Side-chain swaps in a minibinder against a hydrogenase maturation protease

The target was a hydrogenase maturation protease from Thermofilum, or possibly one domain of it. Its site was a largely hydrophobic, helical surface bordered by charged residues. All structures and binding effects described here were computed, and none were measured.

Target sequence: MPRAVIIGLGNRLAGDDAFGVLAAEALRECGAPAETVELEVFEAVELLRGAEKAIVVDVVSTEWGNLGEVVALEVLFENIDAEIFRGLWAHRVTPVQLLATAWGVGAFRGKAWVVGVVSDQLEFLSSVSQRTASSFRKVCEVISGLLPELHVDCSCAEKEFSRKLAQPLL

Starting binder, 76 residues: SKEKMIKETKDRIDELNNSDDADDKPTKNVIIILVFYLFQLYQKLKDEEILEFFKDSAKNAKDKEIKELYEEFIKQ

The binder's second helix lay across the site, reaching target F42, F85, W89 and V105, while its first and fourth helices added flanking contacts. Each round was built on and compared with the reference, the best design so far, which was initially the starting binder. Swaps always name binder residues.

Round 1 tried T9W+F36W. Binder T9 grazed target V105, and F36 rested against target F85, R86 and W89. The design ranked far worse. It could not be placed reliably on the target, so its contacts were unknown, though two bulky tryptophans may have crowded the interface.

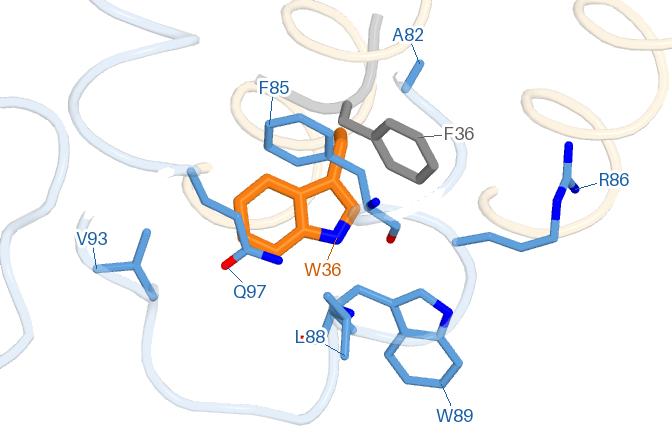
F36W is shown near target F85, R86 and W89, with the old side chain gray, the new one orange and target residues blue. In every panel, a dashed line is a polar contact in that particular model; the description keeps to bonds found in a majority of the models.

Round 2, F36L+E72G, changed the same phenylalanine and a glutamate that brushed target R86 and W89. Computed binding fell sharply, and the docking was uncertain. Losing the aromatic ring could have mattered, as could placing glycine in a helix.

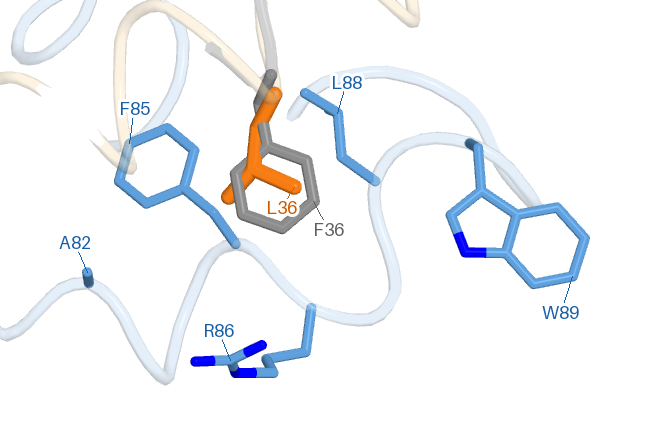
F36L is shown with target F85, R86 and W89.

Round 3 combined E8L+F39I. Binder E8 formed a salt bridge with target R49, touched V105 and sat near the like-charged E46, while F39 met target W89. The pair was predicted to be strongly deleterious. No dependable complex emerged, but leucine cannot form a salt bridge, which offered one possible reason.

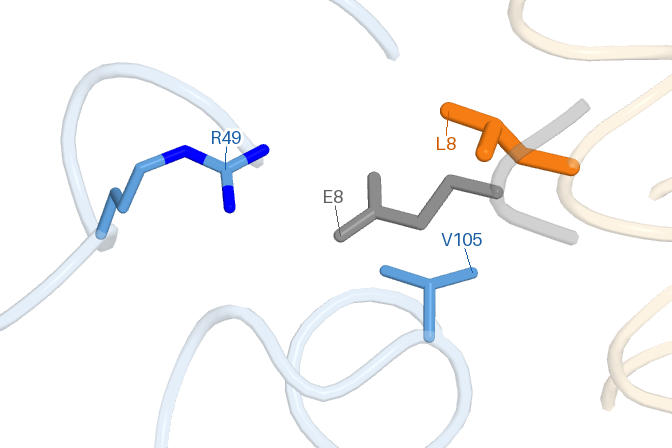
E8L is shown with target R49 and V105.

In round 4, V30T+F36K replaced a valine lying against target W103 and G104, along with the ring beside target F85, R86 and W89. It ranked worse. T30 retained only G104. K36 touched F85 and W89 and hydrogen-bonded to the F85 backbone, but lost R86, and binder E65 lost its salt bridge to that arginine. A positive charge so near R86 may have been unwelcome.

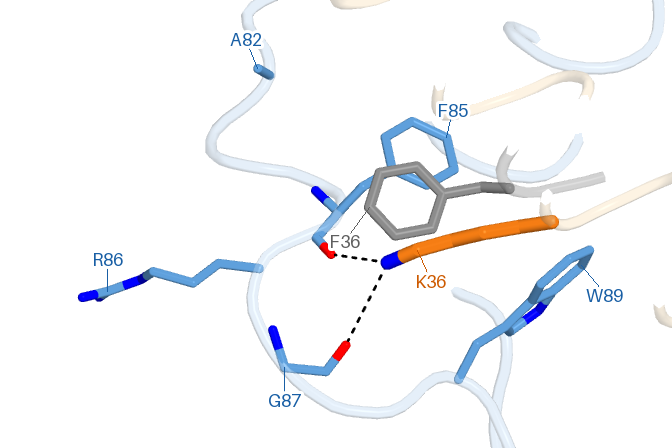
F36K is shown with target F85, R86 and W89.

Round 5 made F39L+L41A, at residues touching target W89 and F42, respectively. The result was a much poorer predicted binder with no trustworthy placement. Both swaps shrank hydrophobic side chains, perhaps leaving the target's rings less covered.

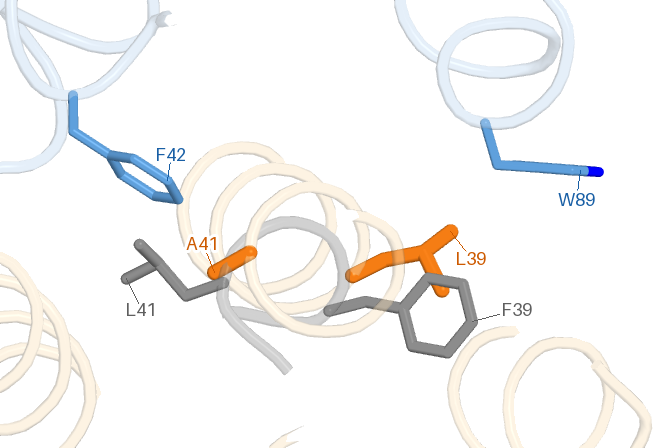
F39L+L41A is shown with target F42 and W89.

Round 6 tested R12Y+E65D. Binder R12 touched target V105 near the like-charged R109, and E65 paired with target R86 near the like-charged E83. The swaps were predicted to impair binding severely. With the geometry unresolved, the cause was unclear, although the shorter aspartate might not have reached R86.

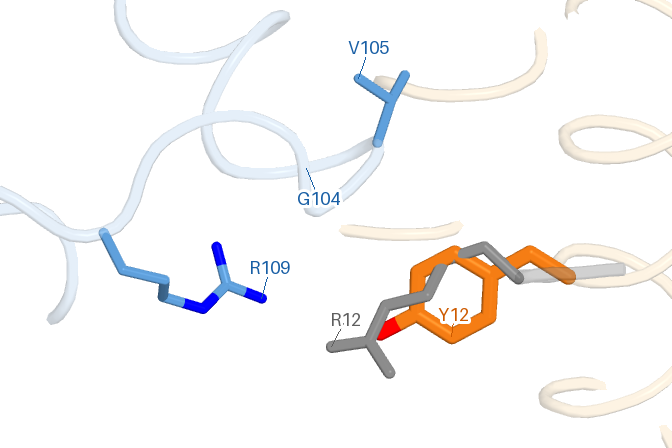
R12Y is shown with target G104, V105 and R109.

Round 7, M5F+E8Q, altered a methionine against target F42 and the glutamate paired with target R49. This design ranked far worse and had no reliable binding mode. Glutamine keeps roughly the shape of glutamate without its charge, but the stiffer side chain at position 5 could equally have been responsible.

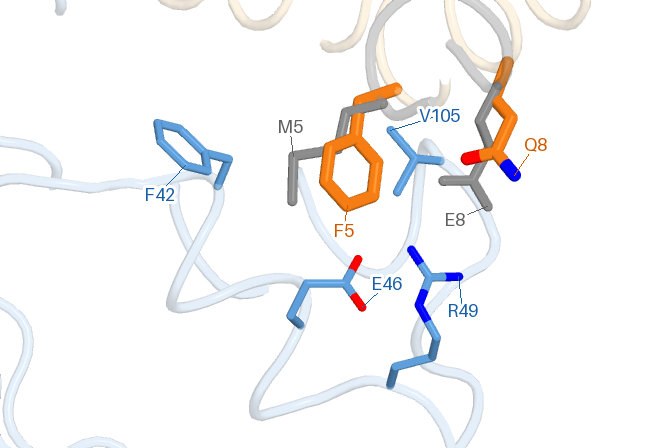
M5F+E8Q is shown with target F42, E46, R49 and V105.

Round 8 paired V30L+F36K, at the valine by target W103 and G104 and the phenylalanine by target F85, R86 and W89. Computed binding went down. The contacts could not be established, but lysine at 36 had now accompanied a decline with two different partner swaps, casting suspicion on it.

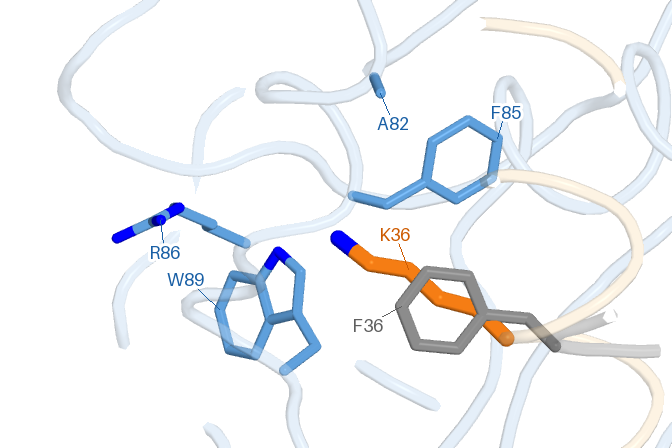
F36K is shown with target A82, F85, R86 and W89.

Round 9 introduced E8V+R12D. Both original residues touched target V105, with E8 also bridging to target R49 and R12 lying near target R109. The combination was predicted to be highly deleterious, and its position on the target was uncertain. Any attraction between aspartate and R109 may have been outweighed by the lost bridge, shorter side chains or a less stable helix.

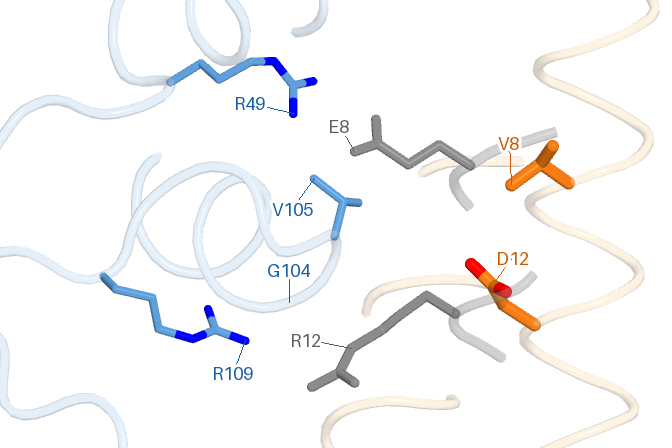
E8V+R12D is shown with target R49, V105 and R109.

Round 10, E65D+E72R, changed the salt-bridge partner of target R86 and a glutamate that skimmed target R86 and W89. It ranked far worse, with no credible docked structure. Shortening one acid and reversing the other's charge plausibly made this region less hospitable to R86.

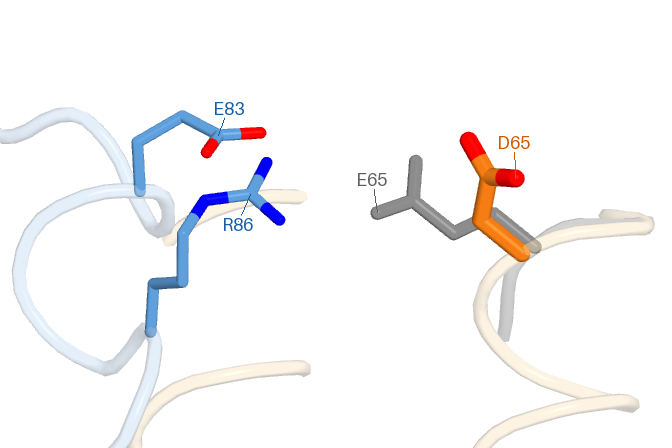
E65D is shown with target E83 and R86.

Round 11 tried K4F+L41M. Binder K4 had no persistent contact with the target, while L41 touched target F42. The design ranked better and became the reference. M41 still met F42, F4 made no steady contact, and binder E65 was no longer close to target E83. Flexible methionine or reduced repulsion might have helped, but the contacts gave no clear explanation.

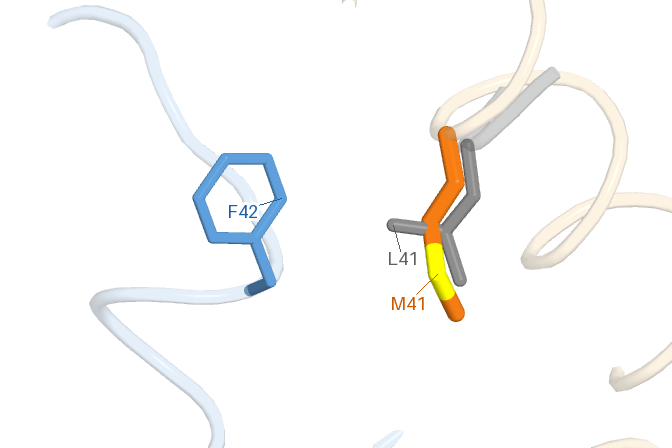
L41M is shown with target F42.

Round 12 made V30T+F36Y. In this reference, V30 touched target W103 and G104, and F36 touched target F85 and W89. Computed binding went up, and both swaps were carried forward. T30 kept only G104 and Y36 only F85, so the contacts did not account for the gain. Still, V30T had also appeared in round 4, and the contrast suggested that tyrosine suited this aromatic patch better than lysine.

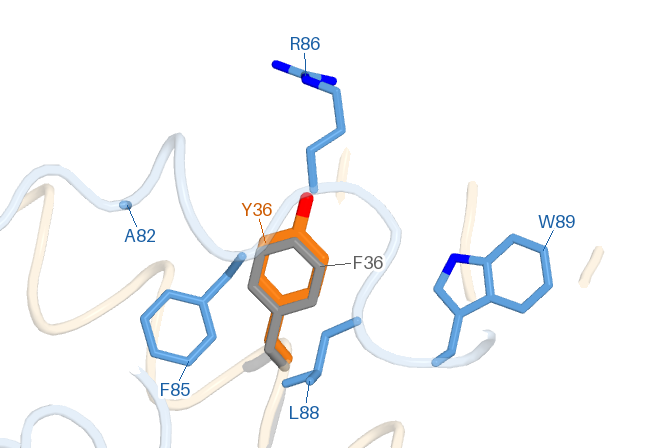
F36Y is shown with target F85, R86 and W89.

Round 13 combined Q40M+F54M. Binder Q40 lay against target L88, and F54 had no regular target contact. The pair was predicted to improve binding and gave the new reference. M40 touched target V41, while M54 made no steady contact. Elsewhere, binder F4 reached target R49, N29 gained a hydrogen bond to the target I80 backbone, and Y37 lost target V45. A long, nonpolar side chain probably suited V41, though neither swap was tested alone.

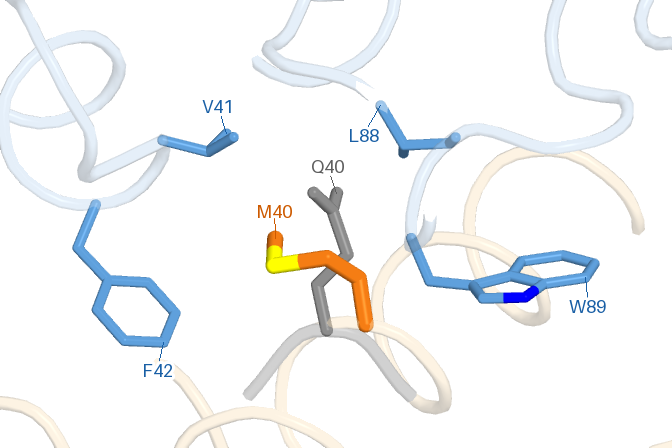
Q40M is shown with target V41, F42, L88 and W89.

Round 14 tested M5W+I33M. Binder M5 now sat against target V45 and E46, and I33 against target A82, F85 and A100. The result was a far poorer predicted binder. W5 kept those neighbors, added R49, V105 and A107, and hydrogen-bonded to E46. However, binder E8 lost its contacts, including the R49 salt bridge, and M33 lost A100. Tryptophan seemed to have displaced a useful neighbor, showing that new contacts can come at a cost.

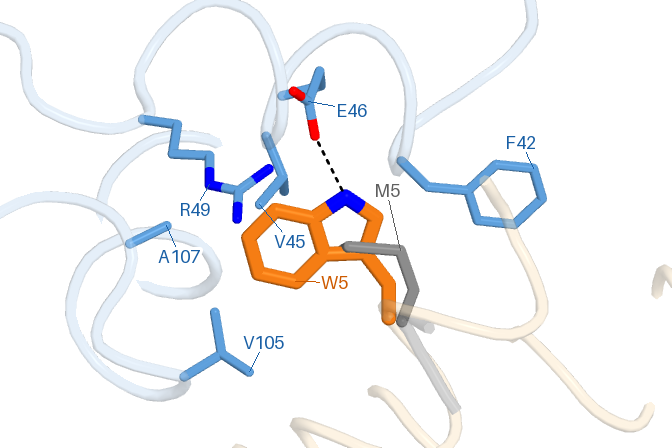
M5W is shown with target V45, E46, R49 and V105.

Round 15, Y36R+M40I, replaced a tyrosine that by now touched target F85, R86 and W89, and the methionine at target V41. Computed binding dropped steeply. R36 kept F85 and W89 but lost R86, and I40 met L88 instead of V41. Binder N29 lost its hydrogen bond to target A82, I33 lost A82 too, and Y37 traded target V41 for V45. As with lysine, charge repulsion may have unsettled the helix, with the shorter residue at 40 possibly contributing.

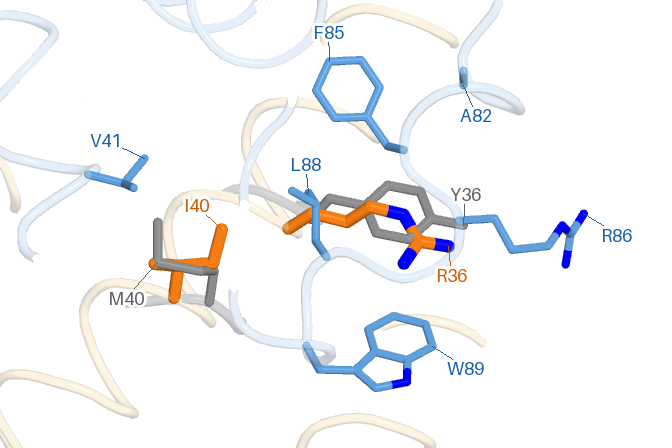
Y36R+M40I is shown with target V41, F85, R86, L88 and W89.

Round 16 made F4G+M40V, at residues touching target R49 and V41, respectively. It ranked worse. G4 had no steady contact, V40 lay against target L88 and W89, and binder M5 lost target V45 and E46. Glycine may have loosened the first helix, and valine, like isoleucine, appeared too short to reach V41.

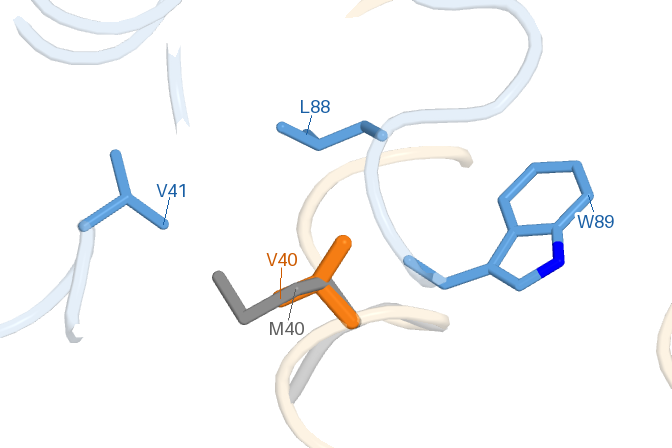
M40V is shown with target V41, L88 and W89.

Round 17 tried E8Y+T9V, changing the salt-bridge partner of target R49 and the threonine that brushed target V105. The swaps were predicted to impair binding greatly, and the complex could not be modelled with confidence. Loss of the negative charge at 8 was again a possible cause.

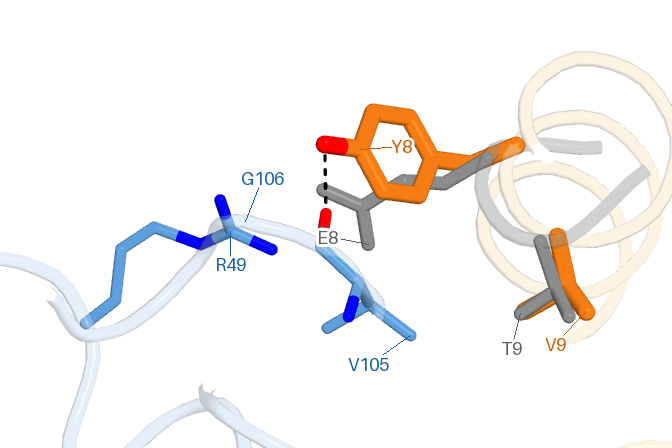
E8Y+T9V is shown with target R49, V105 and G106.

The best design was the round 13 reference, carrying K4F+V30T+F36Y+Q40M+L41M+F54M. It ranked far better than the start, and its interface was predicted with confidence.

Final binder: SKEFMIKETKDRIDELNNSDDADDKPTKNTIIILVYYLFMMYQKLKDEEILEFMKDSAKNAKDKEIKELYEEFIKQ

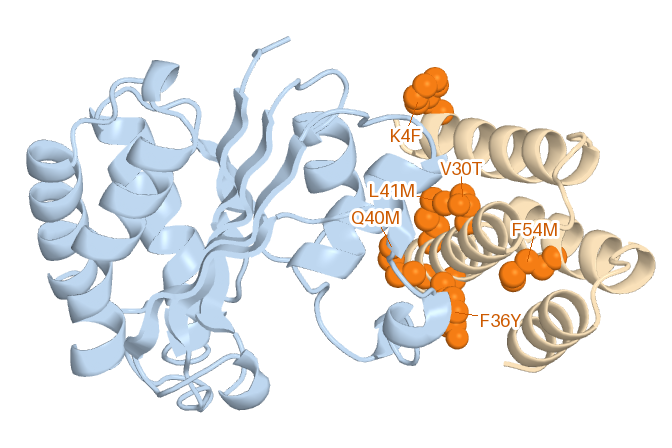
The final complex is shown with the target pale blue, the binder pale orange and side chains that differ from the start as orange spheres.

For this target, the predictions favored a hydrophobic second helix. Binder I32, I33 and L34 covered target A82, F85, A100, G104 and V105 between them, and Y37 met target V41, F42 and T101. The preferred residues were tyrosine at 36 beside target F85, R86 and W89, phenylalanine at 39 against W89, and methionine at 40 reaching V41. At the edges, binder N29 hydrogen-bonded to the target backbone at I80 and A82, R12 did so at G104, and E8 paired with target R49, flanked by F4 and a flexible M5.

The predictions disfavored positive charge or tryptophan at 36, short branched residues at 40, aromatic bulk at 5, shortening E65, and every tested replacement of E8 or F39. Because all swaps came in pairs, these preferences remained inferences, best supported where several variants pointed the same way.